The target was a bacterial VRR-NUC domain-containing protein: MRNFRLDDESGHQEALFEWAQYQLWHMPELEYMFHVPNGGKRDKATAVALKRQGVKAGVPDIVLPVPRDGYHGLYIELKAGKNKPTQNQKRWLKFLQEEGYYTAVCYGWQEAAKLIETYLLKTEIDAVIAELHKMEAEE

The starting design was a 73-residue minibinder: MKYILRPVDSETGKEIIKTPEFKELREEFLEEAEKNGVKKMLFPLITKDGILYVLIFYIFSGEVYVRIFRIEN

Predicted starting complex, target first:
Amino acid sequence: MRNFRLDDESGHQEALFEWAQYQLWHMPELEYMFHVPNGGKRDKATAVALKRQGVKAGVPDIVLPVPRDGYHGLYIELKAGKNKPTQNQKRWLKFLQEEGYYTAVCYGWQEAAKLIETYLLKTEIDAVIAELHKMEAEE
Amino acid sequence: MKYILRPVDSETGKEIIKTPEFKELREEFLEEAEKNGVKKMLFPLITKDGILYVLIFYIFSGEVYVRIFRIEN
């Protein structure tokens, strides 16, 4: 992996999506994971235009629109260091959770990667373990 | 007895998919998908080094994929 600036959220964001590229061979669902660019520094005319086009403060940074375990998809707010979610971010996370999405705040790209892997693979892993126990009991 | 499943890394995955044993299992899955509409199948695979893997073949967006886990006790 390349060196990333991990002292801010943008470096963690880049590291996470580079990690995802290396995982596509066995987690092809990650091709459909995307970043919501609803923040960042922009001139005022651009910010007004994007707001009129539906950009909203507080939408989580990362979306995986793949249902698992009864959830409709996964939303992650990615943080560097100990930055707390804003009130808008908390409002969005609460709404999404109530609507049946899996939501999380992850501190650093490695925590997010572990969560994503668990979200995508947990049901298959549990099913394989159950099958192995059945085979063990028959012997 | 507690089983631990660990996804293989990409280098290990590349080595497994080159084996004749993998190719035979892939063909078995494709045959079952064609004949019976099977969307997912699980196969054990033991390499000549004695390492046990589980292969899960599945269809995603009309394409065939595999997940490979190493099994540990």

The site combined two parts of the target. A helical stretch from L121 to E136 offered hydrophobic residues, including I125, V128 and L132, beside the acidic E124. A second patch comprised W25, H26, P28, E29 and Y32. The binder met both mainly with its strands: its L5, L42 and V54 gathered around target V128, its F60 lay against the second patch, and its R67 linked the two parts through salt bridges to E29 and E124.

All structures were computed, and changes in binding were judged by a predicted interface score, not by experiment. Each step was made on the baseline, meaning the best design up to that point.

## Step 1: I56V

I56V, in the binder's third strand, was superior to the starting design by the score. Isoleucine had rested against target E124, whereas valine, one carbon smaller, only grazed E124 and V128. Elsewhere, binder P7, I17 and L42 picked up target L121, W25 and E131, respectively, while binder S10 left W25 and F69 left L121. The benefit may therefore have come from the surrounding interface settling differently. I56V joined the baseline.

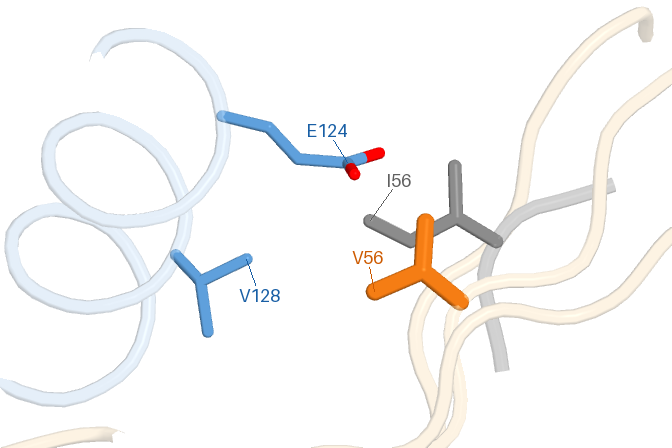
I56V is shown with the old side chain in gray, the new one in orange, and target E124 and V128 in blue. These views use one predicted model apiece and draw its polar contacts as dashes; some don't hold up in repeat predictions, and the text doesn't count them.

## Step 2: P44L

The second-strand substitution P44L left predicted affinity about the same. Proline had contacted target M135, while leucine just brushed L132. Binder S10 replaced I17 against target W25, and binder P7 lost target E117. The larger hydrophobic side chain apparently found little extra surface to bury, and it was not kept.

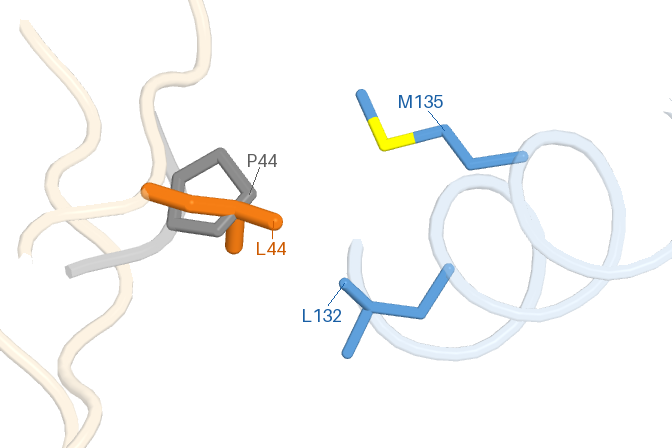
P44L is shown beside target L132 and M135.

## Step 3: Y65H

With Y65H in the fourth strand, the design was comparable to the baseline by the score. Both rings lay against target P28, suggesting that the smaller histidine could supply the same packing. Changes elsewhere, including the loss of a hydrogen bond from binder Y58 to the backbone of target H26, had little net effect. Y65 stayed.

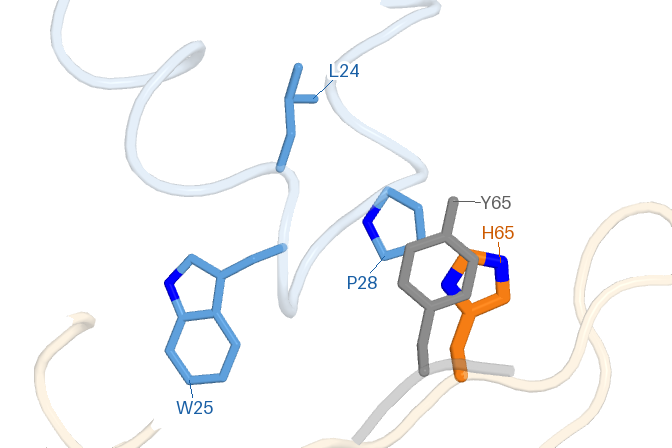
Y65H is shown with target L24, W25 and P28.

## Step 4: F60Y

F60Y, in the third strand, was expected neither to enhance nor to reduce affinity. Phenylalanine had touched target P28, E29 and Y32. Tyrosine held on to P28 and E29 but not Y32, and its hydroxyl gained no hydrogen bond. The shared aromatic ring probably preserved the useful packing, and the baseline kept F60.

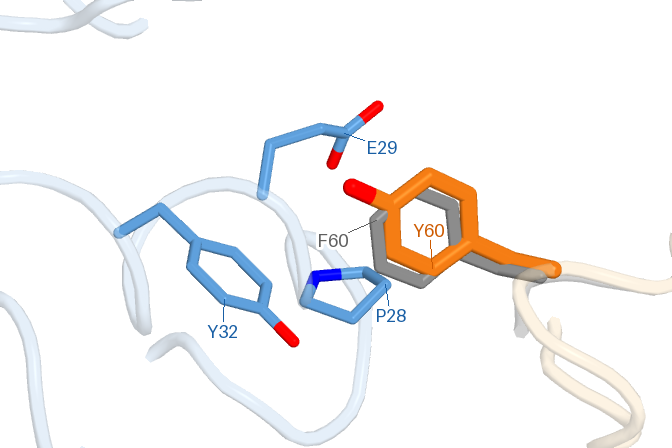
F60Y appears with target P28, E29 and Y32.

## Step 5: Y3M

In the N-terminal loop, Y3M made little difference to the score. Methionine retained tyrosine's contacts with target I129 and L132 but gave up H133, which also lost its backbone hydrogen bond with binder M1. A flexible hydrophobic chain seemed an adequate replacement for the ring here, but it offered no advantage and was set aside.

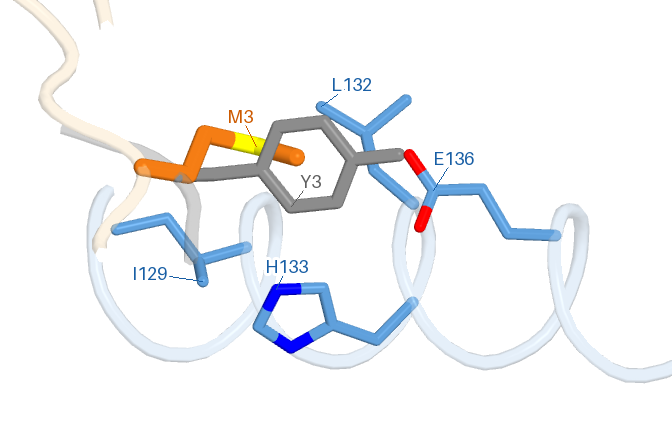
Y3M is shown near target I129, L132, H133 and E136.

## Step 6: K18P and F69Y

Together, K18P in a loop and F69Y in the fourth strand were expected to enhance affinity greatly. Position 18 had no lasting contact with the target as either lysine or proline. At position 69, tyrosine kept phenylalanine's packing against target E124 and I125, reached V128, and formed a hydrogen bond to E124. Binder Y3 also gained a hydrogen bond to target E136, among other adjustments.

A tyrosine hydroxyl suits a place where hydrophobic surface borders a carboxylate, and proline can stiffen a loop. Either could have helped, but neither substitution was tried alone. Both entered the baseline.

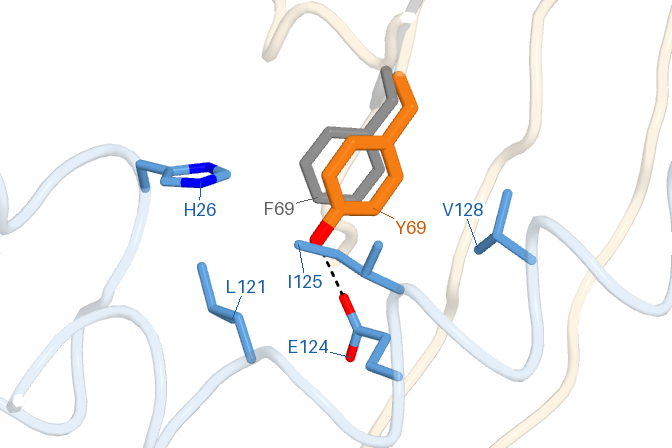
F69Y is shown with target H26, L121, E124, I125 and V128, with the old binder laid onto the new pose.

## Step 7: L42M and I71E

Pairing L42M in the second strand with I71E in the fourth gave a design far inferior by the score. Methionine preserved leucine's contacts with target A127 and V128 and added E131. Glutamate, however, lost isoleucine's contact with target L132 and found no stable partner, and the hydrogen bond from binder Y3 to target E136 disappeared. Placing a charge beside a hydrophobic patch was a plausible cause, though L42M may have contributed. Neither was retained.

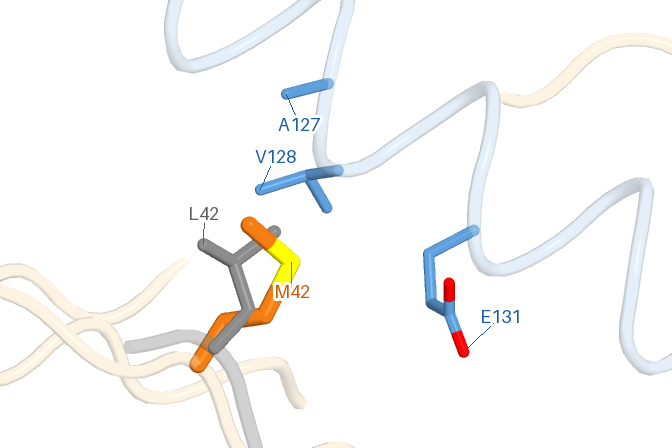
L42M appears beside target A127, V128 and E131.

## Step 8: F60Q

F60Q was expected to reduce affinity sharply. Where phenylalanine had covered target P28, E29 and Y32, glutamine made no persistent contact, and the binder shifted. Its Y3 left target L132, H133 and E136 for L24, while its S10 met target W19. Since tyrosine had been tolerated, the result suggested that a broad ring at position 60 helped locate the binder in a way that a flexible polar chain could not. The baseline was unchanged.

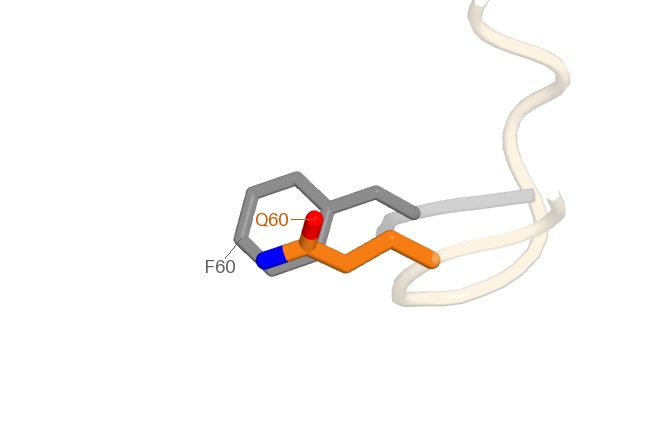
F60Q is shown with the old binder laid onto the new pose and no target residue near enough to draw.

## Step 9: L42S and R67H

The combination of L42S and the fourth-strand substitution R67H was markedly inferior by the score. Leucine had covered target A127 and V128, while arginine had lain against H26 and L121 and formed salt bridges with E29 and E124. The variant could not be placed reliably on the target, so its contacts were unknown. Serine offers little hydrophobic surface, and histidine is shorter than arginine and mostly uncharged, so either could have been costly. Both were dropped.

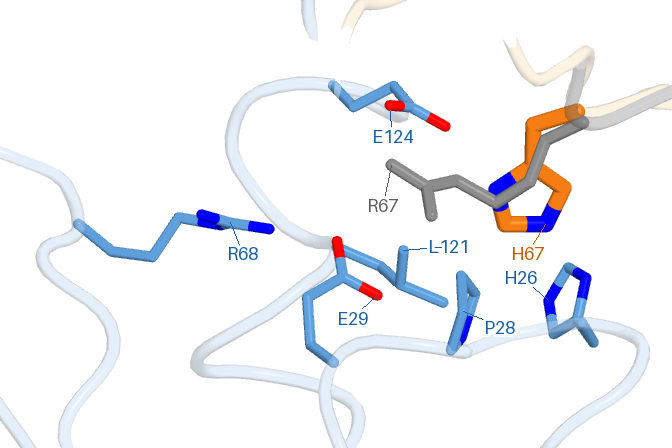
R67H is shown with target H26, P28, E29, R68, L121 and E124, with the variant laid onto the earlier pose.

## Step 10: P7N and P44M

A large reduction in affinity was predicted for the first-strand substitution P7N combined with P44M. Asparagine kept proline's contact with target H26 and added a hydrogen bond to the backbone of W25. Methionine, like the proline it replaced, touched target E131 and M135.

These local contacts did not explain the decline. Farther away, however, binder Y3 lost target L132, H133 and E136 as binder M1 moved onto I129 and L132. One or both prolines may have maintained a useful backbone shape, and both stayed in the baseline.

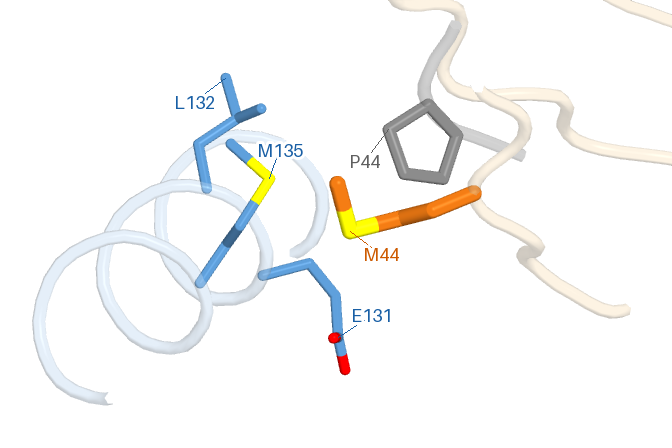
P44M is shown with target E131, L132 and M135.

## Step 11: L5Y and F60V

L5Y in the first strand, made alongside F60V, proved far inferior by the score. Leucine had sat against target I125 and V128, whereas tyrosine contacted T118, K122 and I125 and hydrogen-bonded to D126. Valine at position 60 touched target W25 in place of P28, E29 and Y32. The new hydrogen bond evidently did not make up for the displaced packing, although the effects of the two substitutions could not be separated. The pair was discarded.

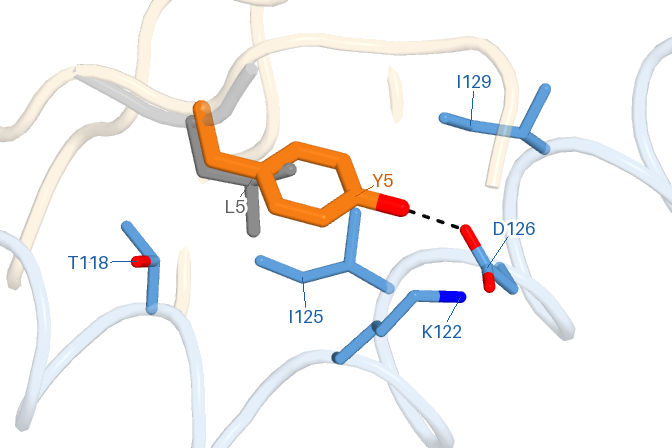
L5Y is shown with target T118, K122, I125, D126 and I129, with the old binder laid onto the new pose.

## Step 12: K40M

By the score, K40M in the second strand was about level with the baseline. Lysine's salt bridge to target E124 gave way to simple packing by methionine, and binder R67 also came to rest against E124. The charge seemed dispensable, perhaps because binder R67 and Y69 already provided polar partners for that glutamate. K40 remained.

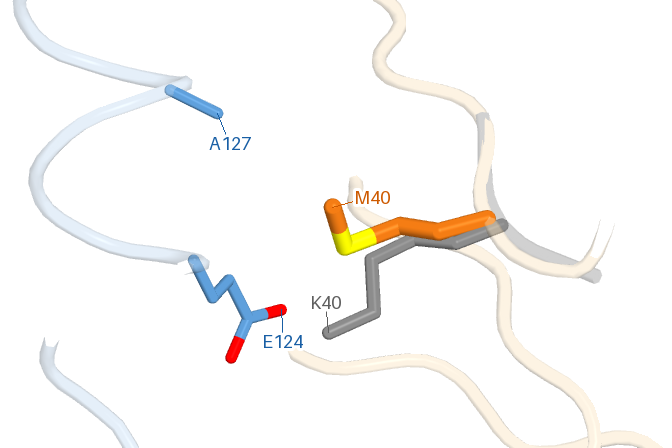
K40M appears next to target E124 and A127.

## Step 13: L42F

L42F was expected to reduce affinity substantially. Leucine had fitted against target A127 and V128, but phenylalanine met L121, E124, I125 and V128, with the binder in a different orientation. The ring was probably too bulky for the original arrangement, so its wider reach did not signal a better fit. The baseline retained L42.

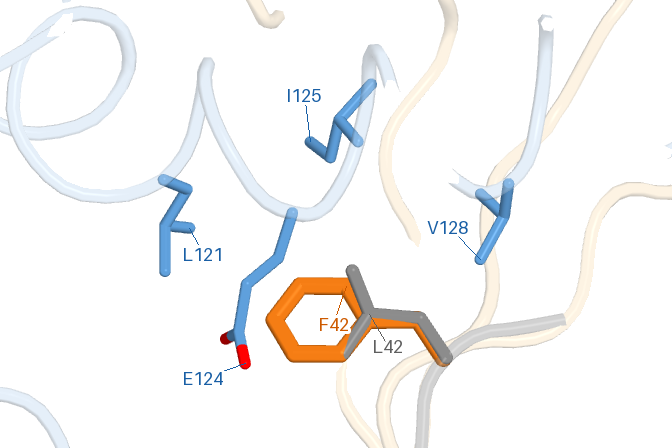
L42F is shown with target L121, E124, I125 and V128, with the old binder laid onto the new pose.

## Step 14: S10L

S10L, in the binder's first helix, was superior by the score. Neither the baseline's serine nor the new leucine touched the target consistently. Elsewhere, binder R67 gained packing against target E124, while binder Y69 lost that packing but kept its hydrogen bond. Leucine favors helices more than serine does and may have steadied the local fold, but the contacts gave no clear explanation. S10L was carried forward.

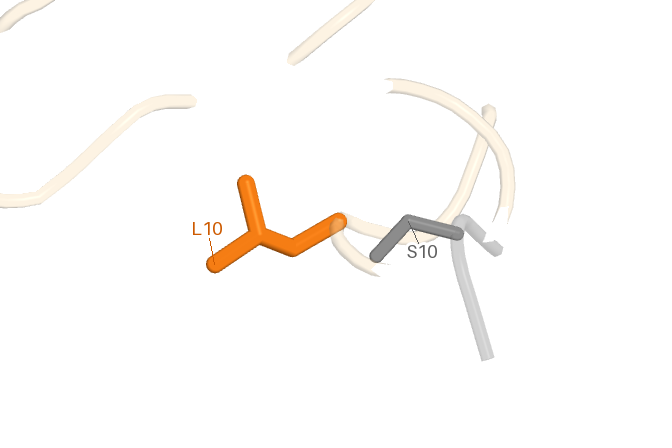
S10L is shown with no target residue close enough to draw.

## Step 15: P44L

Tried on the updated baseline, P44L was inferior by the score. Proline now touched both target E131 and M135, whereas leucine reached only M135. Binder L5 gained target I129, but binder L42 lost A127 and Y69 lost V128. The same substitution had been neutral in step 2, suggesting that its cost depended on how the rest of the interface had settled. It was not adopted.

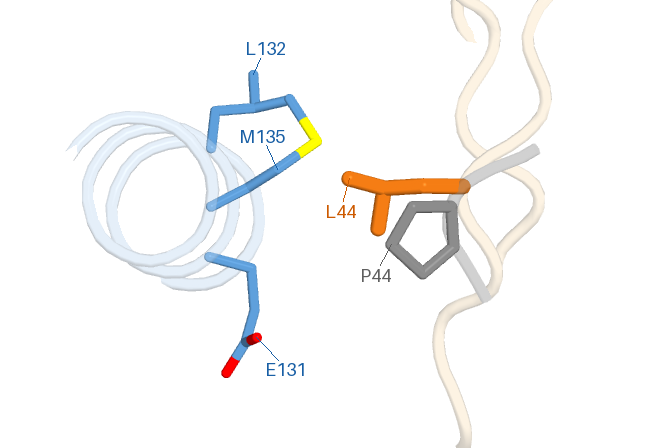
P44L is shown beside target E131, L132 and M135.

## Step 16: R67L and Y69R

The fourth-strand pair R67L and Y69R was expected to reduce affinity severely. R67 had bridged target E29 and E124 and hydrogen-bonded to the backbone of H26, while Y69 had contacted H26 and V128 and hydrogen-bonded to E124. No dependable binding arrangement emerged for the variant. Leucine cannot form salt bridges, and an arginine two positions along apparently did not make up for what the pair removed. Neither substitution was kept.

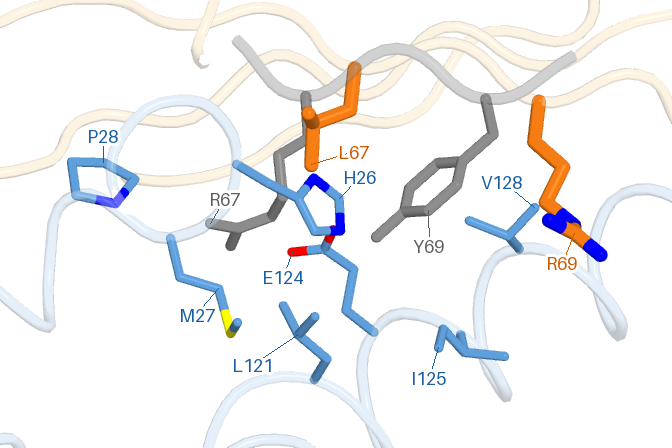
R67L and Y69R are shown with target H26, M27, P28, L121, E124, I125 and V128, with the variant laid onto the earlier pose.

## The final design and what the target favored

The best design carried S10L, K18P, I56V and F69Y: MKYILRPVDLETGKEIIPTPEFKELREEFLEEAEKNGVKKMLFPLITKDGILYVLVFYIFSGEVYVRIYRIEN

It was far superior to the start by the score, and its interface was predicted with confidence.

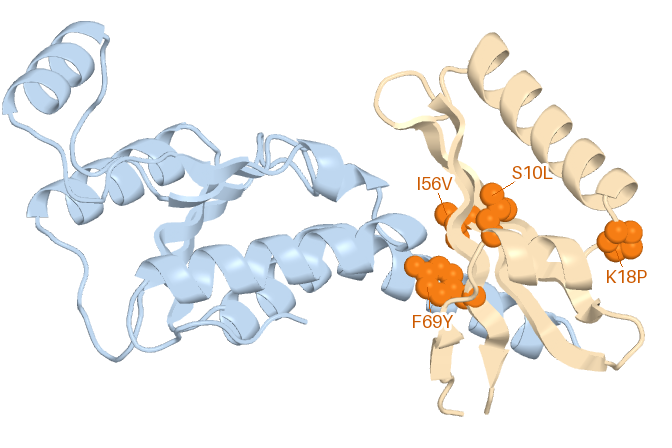
The final complex is shown with the target in pale blue, the binder in pale orange, and the side chains that differ from the start as orange spheres.

The predictions favored hydrophobic side chains of moderate size along the target helix, with binder L5, L42 and V54 around V128, and binder L52 and I71 against L132. At the other patch, they favored an aromatic ring at binder position 60, near target E29. Linking the two regions, the best designs had arginine at position 67 to pair with target E29 and E124, and tyrosine at position 69 to combine packing with a hydrogen bond to E124. Valine was preferred to isoleucine at 56, leucine to serine at 10 and, in the final context, proline to leucine at 44. Binder positions 3, 40 and 65 each tolerated the one alternative tried.

The clearest things to avoid were glutamine in place of the ring at 60 and a bulky ring at 42. Paired substitutions also argued, less directly, against a charge at 71, tyrosine at 5, and the removal of P7 or R67. Overall, the predictions favored keeping both parts of the site engaged over gaining new contacts that displaced the existing packing.